# Substitutions in a nanobody directed at an archaeal L7Ae-family protein

The target is an archaeal ribosomal protein L7Ae/L30e/S12e/Gadd45 domain-containing protein.

Target sequence: MSVKELKEGIEEGKVVFGIKQALKVGKKAKNIFIAKDTRDSTVEKLEKAELAFDVLKSKEDLTKELNLDFACEVFCLYQGVSHKGAK

Starting nanobody, numbered sequentially along the chain: QVQLVESGGALVQPGGSLRLSCAASGFTVSTAYMRWYRQAPGKEREWVAAISSDGSYITYEDSVKGRFTISRDDARNTVYLQMNSLKPEDTAVYYCAAIVRRRPRGSGRYYWYDHWGQGTQVTVSS

Predicted starting complex, target first:
């Protein structure tokens, strides 16, 4: 569990962003990561969907470290196979 | 300050049973999202089971459903993983993990923190 794993996944096009996209991938996800300042309602949605997740840094820190143009609470890494064009 | 200590890992024959324990300190297990993970040699760590803070959401990875049971003893501040009908593919280091909601000193808000134990070895072999 690390920002390194997430960063590698982003570079490989294996990551989708946000709770809505993570729920669509569901149990097919290799890993789901959340920011440590994720809203309680977002965490509850993951629990109700029976999805495991790991906790990373704040949204602000992740935006900087991952070089993102947006703040994001939830990151979903695909399992086993590259999914180019991750939405 | 937060600690998770797993115990109960052993060598067992296929079809056998084990109960893993995760003793927590520095927080109350009934206020945390408690989980078990495992990592087999040469493989990536995988999620196994989880129990929500109020106990209302208990979930399992598909390959362990019906064989493994996560439970919690609030009086002992301990989480358990009862493993029945063990198979060679269950061989792994099992990790207890907790997601805890805390308000750091000097902060006006709560954050989620992920904590891990050091693991306990389970080996299923004839």
């Amino acid at each position: 569990m690390s920002v390194k794993e997430l960063k590698e996944g982003i570079e490989e096009g294996k990551v989708v962003f946000g709770i809505k996209q993570a729920l669509k991938v569901g149990k097919k996800a290799k890993n789901i990561f959340i920011a440590k300042d994720t809203r309680d309602s977002t965490v509850e949605k993951l629990e109700k969907a029976e999805l495991a997740f790991d906790v990373l840094k704040s949204k602000e820190d992740l935006t900087k470290e991952l070089n993102l143009d947006f703040a994001c609470e939830v990151f979903c890494l695909y399992q086993g196979v590259s999914h180019k064009g991750a939405k | 300050q937060v600690q998770l200590v797993e115990s109960g890992g052993a060598l067992v024959q296929p079809g056998g049973s084990l109960r893993l324990s995760c003793a927590a300190s520095g927080f109350t297990v009934s206020t945390a999202y408690m989980r078990w993970y495992r990592q087999a040699p040469g493989k990536e760590r995988e999620w196994v089971a989880a129990i929500s803070s109020d106990g209302s959401y208990i979930t399992y990875e598909d390959s362990v459903k019906g064989r493994f049971t996560i439970s919690r003893d609030d009086a002992r501040n301990t989480v358990y993983l009862q493993m029945n009908s063990l198979k060679p593919e269950d061989t792994a280091v099992y990790y207890c993990a907790a997601i805890v909601r805390r308000r750091p000193r000097g902060s006006g808000r709560y954050y989620w923190y992920d904590h891990w134990g050091q693991g306990t070895q389970v080996t299923v072999s004839s």

All structures and binding outcomes described here are computed, and none has been measured.

## 1. Aspartate in place of Tyr111

Tyr111, in the binder's CDR3 loop, rests against the target's loop residues Lys36 and Asp37. With aspartate in its place, the complex is predicted to hold together far less tightly than with the starting design. No reliable binding pose emerges, suggesting that a short carboxylate cannot replace the ring's packing and may also be repelled by Asp37. The starting design remains the parent, the design on which the next trial builds.

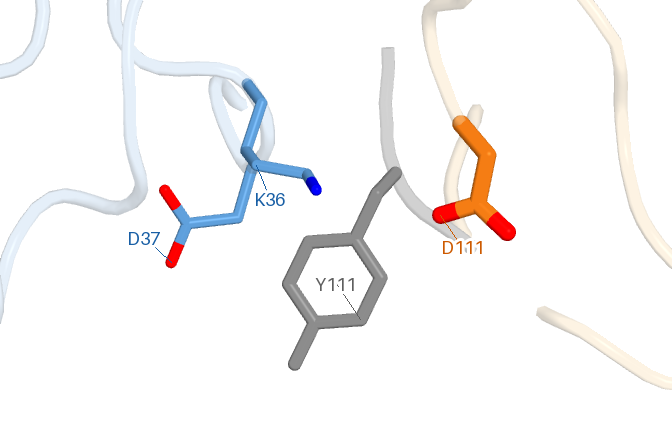
Aspartate in place of Tyr111 beside target Lys36 and Asp37, with the old side chain in gray, the new one in orange and target residues in blue. Throughout, dashed lines are the polar contacts of just the one model drawn; the text counts only contacts that most of the models share.

## 2. Lysine in place of Arg109

Arg109 of CDR3 only grazes target Asp37. The predicted effect of lysine in its place is that binding gets neither stronger nor weaker. The lysine makes no lasting contact, and binder Asp114 loses its hydrogen bond to the backbone of target Val55 without apparent cost. A peripheral position plausibly tolerates one positive side chain for another. The substitution is not carried forward.

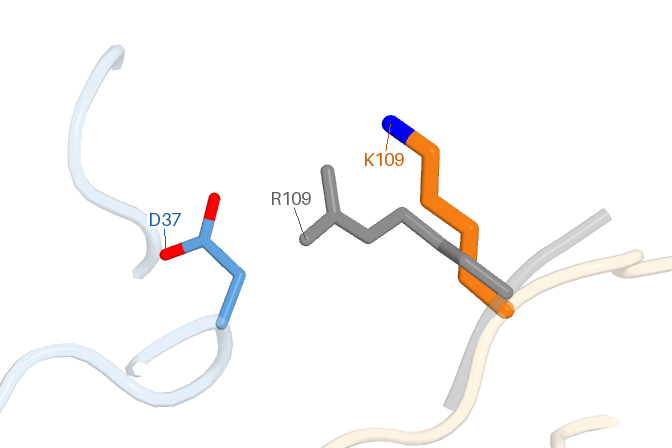
Lysine in place of Arg109, shown with target Asp37.

## 3. Tryptophan in place of Arg35 and glutamine in place of Tyr57

Arg35 of CDR1 hydrogen-bonds to the backbone of target Phe53 and forms a salt bridge with Asp54, while Tyr57 of CDR2 lies against target Lys48. Where tryptophan and glutamine replace them, the binder's predicted affinity drops steeply. The variant cannot be placed on the target with confidence. Crowding at position 35 and lost packing at position 57 are both possible causes, and the parent stands.

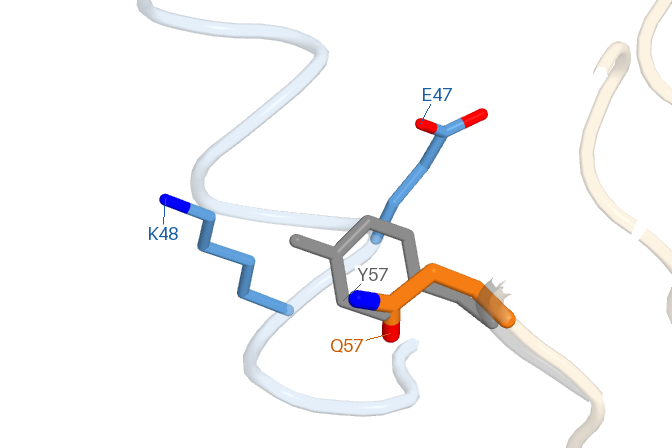
Glutamine in place of Tyr57, overlaid on the parent's pose near target Glu47 and Lys48.

## 4. Tyrosine in place of Arg35 and valine in place of Arg101

Binder Arg35 engages target Phe53 and Asp54, and Arg101 of CDR3 both packs and forms a salt bridge with Asp40 in a target helix. With tyrosine and valine swapped in, the nanobody ends up a much weaker binder in the prediction. Its pose is uncertain. Removing the positive partners of these aspartates may be responsible, although neither substitution can be blamed individually. Both are discarded.

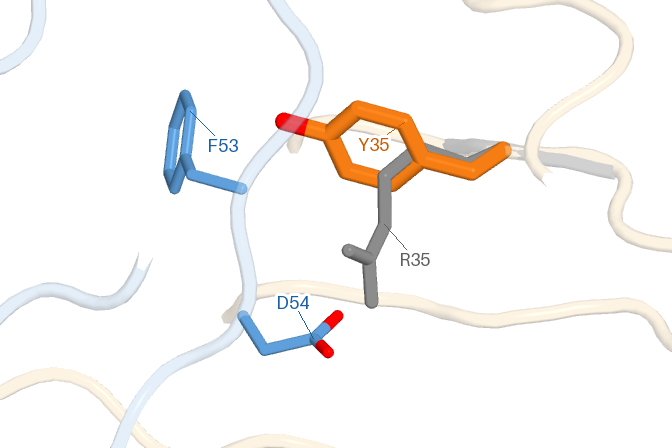
Tyrosine in place of Arg35, overlaid on the parent's pose near target Phe53 and Asp54.

## 5. Tryptophan in place of Tyr57 and serine in place of Trp112

Binder Tyr57 touches target Lys48. Trp112 of CDR3 sits among target Lys36, Thr38, Asp40, Val43 and Val55, hydrogen-bonding to the backbones of Lys36 and Thr38. All told, the variant with tryptophan at 57 and serine at 112 is predicted to bind the target far more weakly. It has no dependable pose. Serine would leave the tryptophan's site largely empty, a plausible cause, though the larger ring at 57 may contribute. The parent is retained.

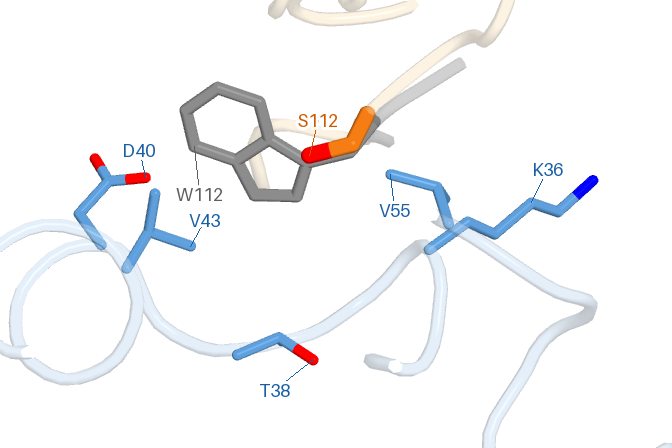
Serine in place of Trp112 among target Lys36, Thr38, Asp40, Val43 and Val55.

## 6. Asparagine in place of Asp114

Asp114 of CDR3 leans on target Val55 and hydrogen-bonds to its backbone, but also lies close to the like charge of target Asp54. The consequence of asparagine here is that predicted binding improves. Asn114 preserves the packing and the hydrogen bond. Because the amide has nearly the shape of the carboxylate, relief of charge repulsion is the likely explanation. This variant becomes the parent.

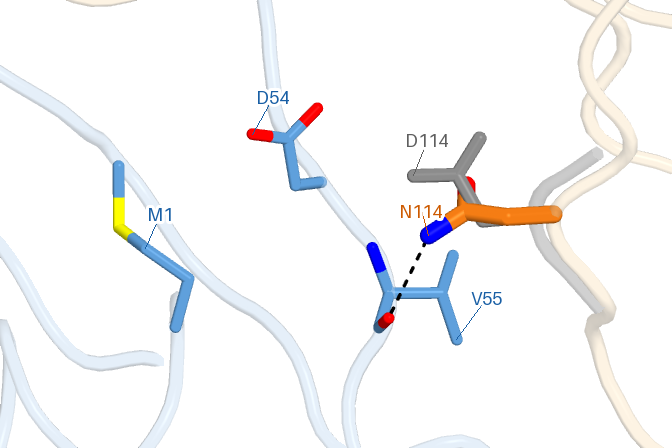
Asparagine in place of Asp114, shown with target Met1, Asp54 and Val55.

## 7. Alanine in place of Tyr33 and arginine in place of Tyr111

In the new parent, Tyr33 of CDR1 lies against the target's helical Val43 and Glu47 and hydrogen-bonds to the latter, while binder Tyr111 covers target Lys36 and Asp37. The variant with alanine and arginine at these positions is predicted to form a far looser complex than the parent. No convincing arrangement is found. Each substitution removes aromatic packing, so either could account for the loss, and neither is kept.

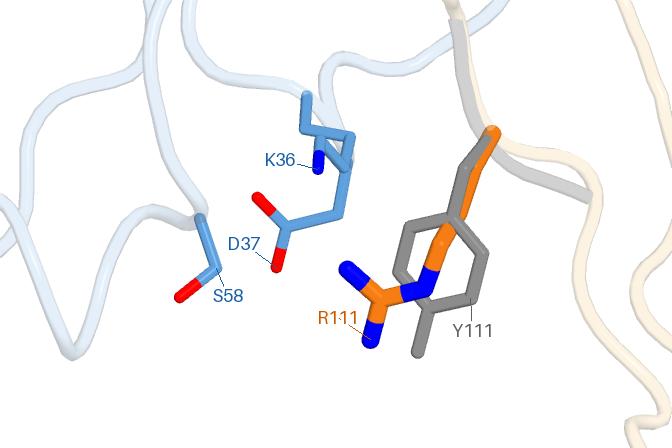
Arginine in place of Tyr111, shown with target Lys36, Asp37 and Ser58.

## 8. Tryptophan in place of Asn114

Binder Asn114 contacts target Val55 through packing and a hydrogen bond to its backbone. The expected effect of tryptophan in its place is that binding gets much weaker. The model yields no trustworthy pose, perhaps because an indole ring is too large to fit so near the target's main chain. The parent keeps its asparagine.

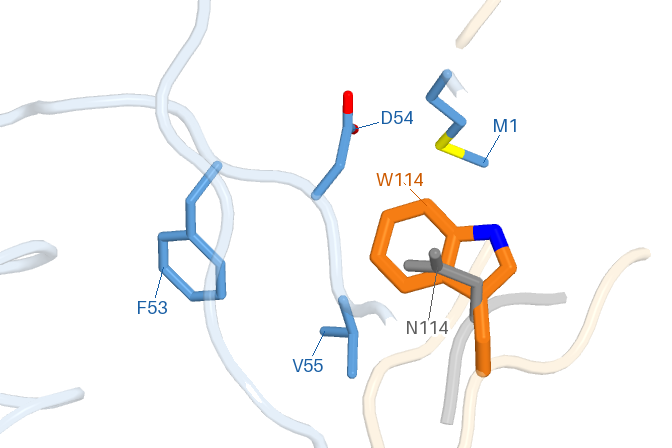
Tryptophan in place of Asn114, shown with target Met1, Phe53, Asp54 and Val55.

## 9. Tyrosine in place of Trp112

The parent's Trp112 nestles against target Lys36, Asp40, Val43 and Val55, with hydrogen bonds to the backbones of Lys36 and Thr38. Where tyrosine replaces it, computed affinity climbs. Tyr112 keeps the main-chain bond to Lys36 and the packing against the valines, and exchanges the Thr38 bond for one to Asp40.

Elsewhere, binder Tyr33 leaves target Val43 and bonds to the backbone of Leu51, and binder Arg35 regains its salt bridge with target Asp54. The phenol probably suits a site that is partly hydrophobic and partly acidic, although these secondary adjustments may also help. The variant, carrying Tyr112 and Asn114, becomes the parent.

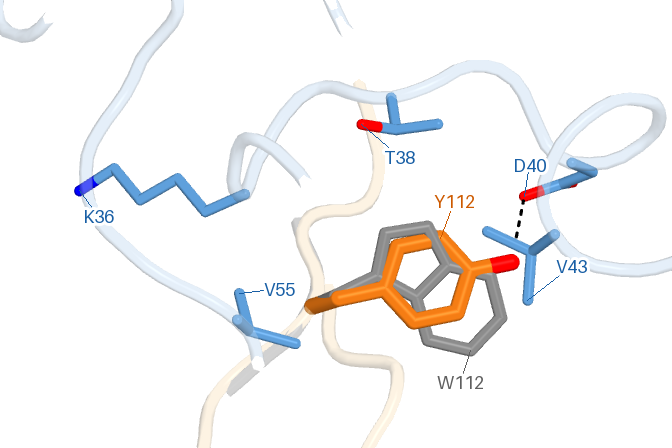
Tyrosine in place of Trp112 among target Lys36, Thr38, Asp40, Val43 and Val55.

## 10. Lysine in place of Arg101 and glutamate in place of Tyr111

Binder Arg101 pairs with target Asp40, and binder Tyr111 spans target Lys36 and Asp37. With lysine and glutamate swapped in, the nanobody is predicted to end up a weaker binder. Lys101 maintains both the packing and the salt bridge, whereas Glu111 touches Lys36 but no longer Asp37. The contacts point toward position 111, though the trial does not separate the substitutions. The parent is unchanged.

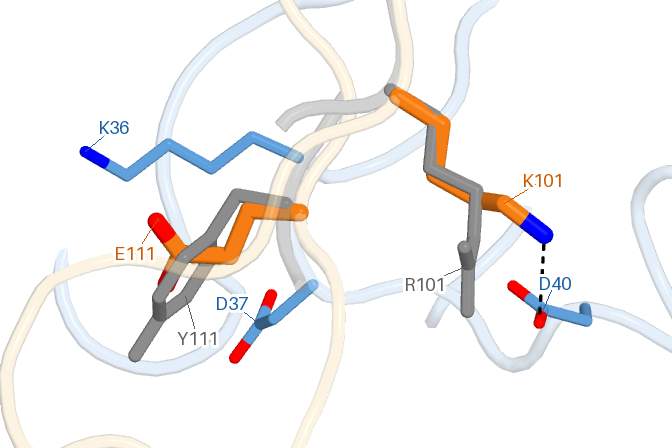
Glutamate in place of Tyr111 and lysine in place of Arg101, shown with target Lys36, Asp37 and Asp40.

## 11. Glutamine in place of Tyr111

Here glutamine alone replaces the binder tyrosine that lies across target Lys36 and Asp37. All told, this variant is expected to bind the target far more weakly. Gln111 reaches only Lys36, and the binder shifts. Its Tyr33 and Arg109 lose hydrogen bonds to the backbones of target Leu51 and Asp37, respectively. Since glutamine is neutral, the penalty at this position need not involve charge, and the ring may help set the binder's orientation. Tyr111 stays.

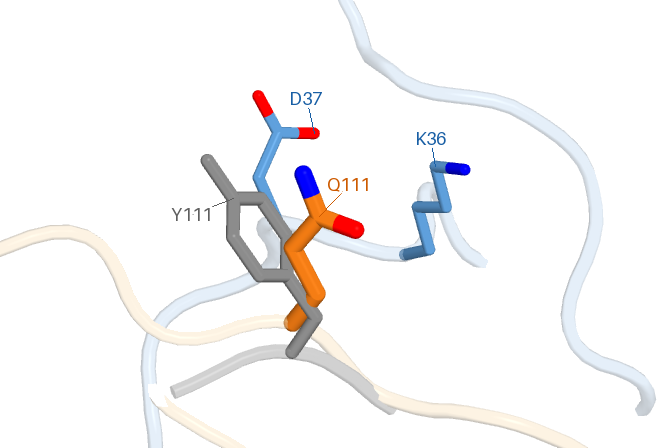
Glutamine in place of Tyr111 beside target Lys36 and Asp37.

## 12. Lysine in place of Tyr112

Binder Tyr112 hydrogen-bonds to target Asp40 and the Lys36 backbone while resting on Val43 and Val55. When lysine takes its place, modelled binding worsens greatly. The variant finds no well-defined pose. Lysine could in principle pair with Asp40, but its flexible, charged chain is probably a poor substitute for a ring against the valines. The parent is retained.

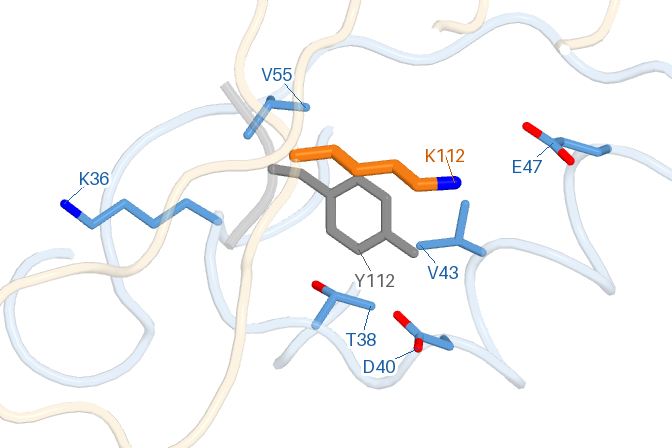
Lysine in place of Tyr112, overlaid on the parent's pose among target Lys36, Thr38, Asp40, Val43, Glu47 and Val55.

## 13. Asparagine in place of Arg35 and glycine in place of Asn114

Binder Arg35 bonds to the backbone of target Phe53 and pairs with Asp54, while binder Asn114 now simply rests against target Val55. The variant with asparagine at 35 and glycine at 114 is predicted to form a tighter complex than the parent. The new residues themselves make little contact, Asn35 brushing target Ala52 and Gly114 brushing Val55.

The gains appear elsewhere. Binder Tyr33 settles against target Leu51, binder Ser53 forms hydrogen bonds with target Glu47, and binder Lys65 no longer sits near the like charge of target Lys27. Smaller side chains may allow the binder to seat more favorably, outweighing the lost salt bridge, but neither substitution can be credited alone. Both pass into the new parent.

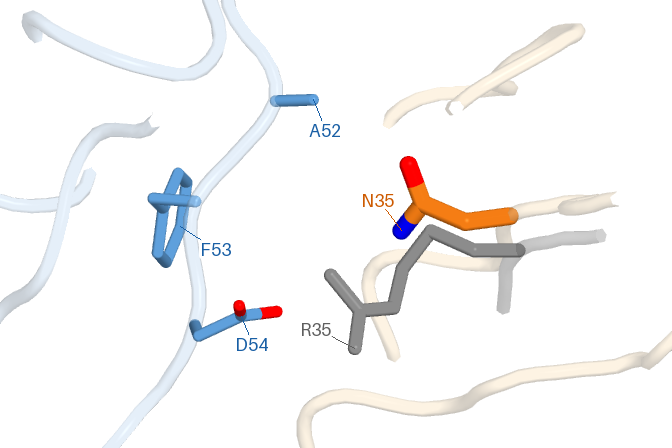
Asparagine in place of Arg35, shown with target Ala52, Phe53 and Asp54.

## 14. Valine in place of Asn35

Binder Asn35 makes only glancing contact with target Ala52. Where valine is introduced, predicted affinity falls sharply. No reliable pose remains, and so slight a contact does not explain the loss. Valine's branched, nonpolar side chain might disturb the binder's own local structure. Asn35 is kept.

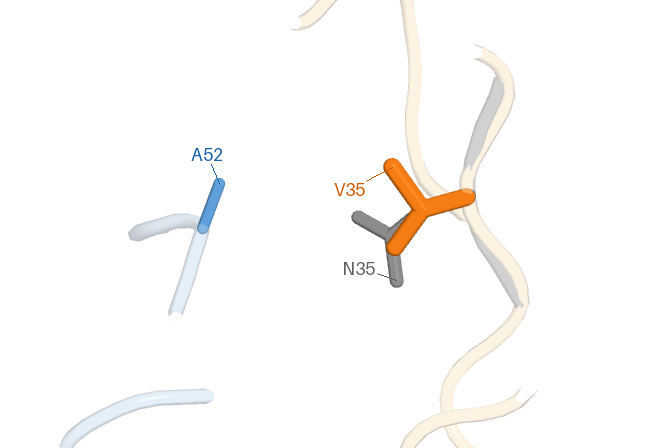
Valine in place of Asn35, overlaid on the parent's pose near target Ala52.

## 15. Tryptophan in place of Tyr111

Binder Tyr111 still lies against target Lys36 and Asp37. With tryptophan swapped in, the nanobody ends up a far weaker binder in the model. Trp111 keeps these contacts and also reaches target Ser58, but the binder moves, losing the packing of its Tyr33 against target Leu51 and the bonds from its Ser53 to target Glu47. The larger ring appears to gain local contact at the expense of the overall fit. The parent stands.

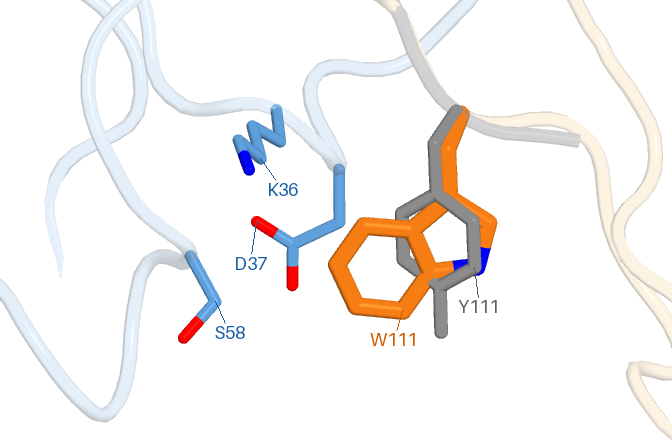
Tryptophan in place of Tyr111, shown with target Lys36, Asp37 and Ser58.

## 16. Asparagine in place of Ile99 and alanine in place of Tyr111

Ile99 of CDR3 presses against the target's hydrophobic Phe53 and Val55, and binder Tyr111 against target Lys36 and Asp37. The consequence of asparagine and alanine at these positions is that predicted binding worsens severely. The variant's placement is unresolved. Either a polar amide against a hydrophobic patch or the missing ring could be responsible, and neither substitution is adopted.

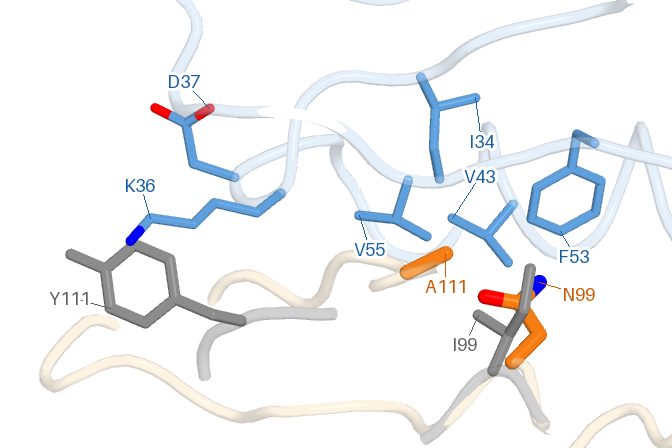
Asparagine in place of Ile99 and alanine in place of Tyr111, overlaid on the parent's pose with target Ile34, Lys36, Asp37, Val43, Phe53 and Val55.

## The final design and what the predictions favor

The best design is that of trial 13, with asparagine in place of Arg35, tyrosine in place of Trp112 and glycine in place of Asp114. Its interface is modelled with confidence, and its predicted binding is far better than that of the starting nanobody.

Final sequence: QVQLVESGGALVQPGGSLRLSCAASGFTVSTAYMNWYRQAPGKEREWVAAISSDGSYITYEDSVKGRFTISRDDARNTVYLQMNSLKPEDTAVYYCAAIVRRRPRGSGRYYYYGHWGQGTQVTVSS

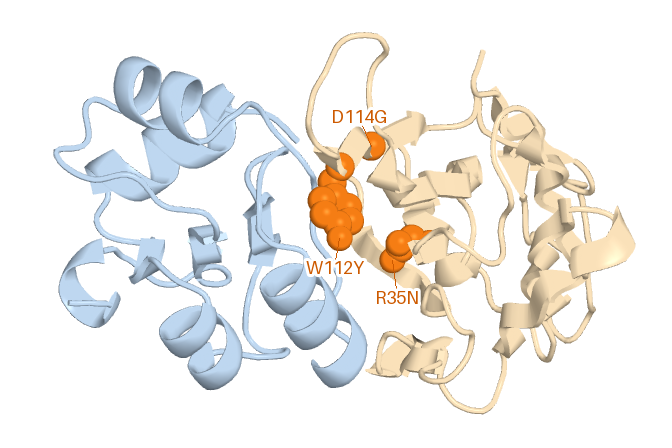
The whole final complex, with the target in pale blue, the binder in pale orange and the side chains that differ from the start as orange spheres.

The predictions favor a binder anchored by neighboring tyrosines in CDR3. At position 112, tyrosine offers a ring to target Val43 and Val55 and a hydrogen bond to Asp40, outperforming tryptophan and, by a wide margin, lysine. At position 111, tyrosine fits against target Lys36 and Asp37, and every variant that replaces it fares worse, even with another aromatic ring.

Around this core, binder Ile99 supplies a hydrophobic surface for target Phe53 and Val55, and binder Arg101 a positive charge for target Asp40. The binder's Tyr33, Ser53 and Tyr57 provide rings and hydrogen bonds along the target's stretch from Glu47 to Phe53. These preferences are less certain, because none of these positions is varied alone.

Near target Ala52 to Val55, the predictions favor compact, uncharged residues, with asparagine at 35 and glycine at 114 the best combination tried. They disfavor a negative charge beside target Asp54, a bulky ring at 114, valine at 35, and added local contact that displaces the rest of the interface.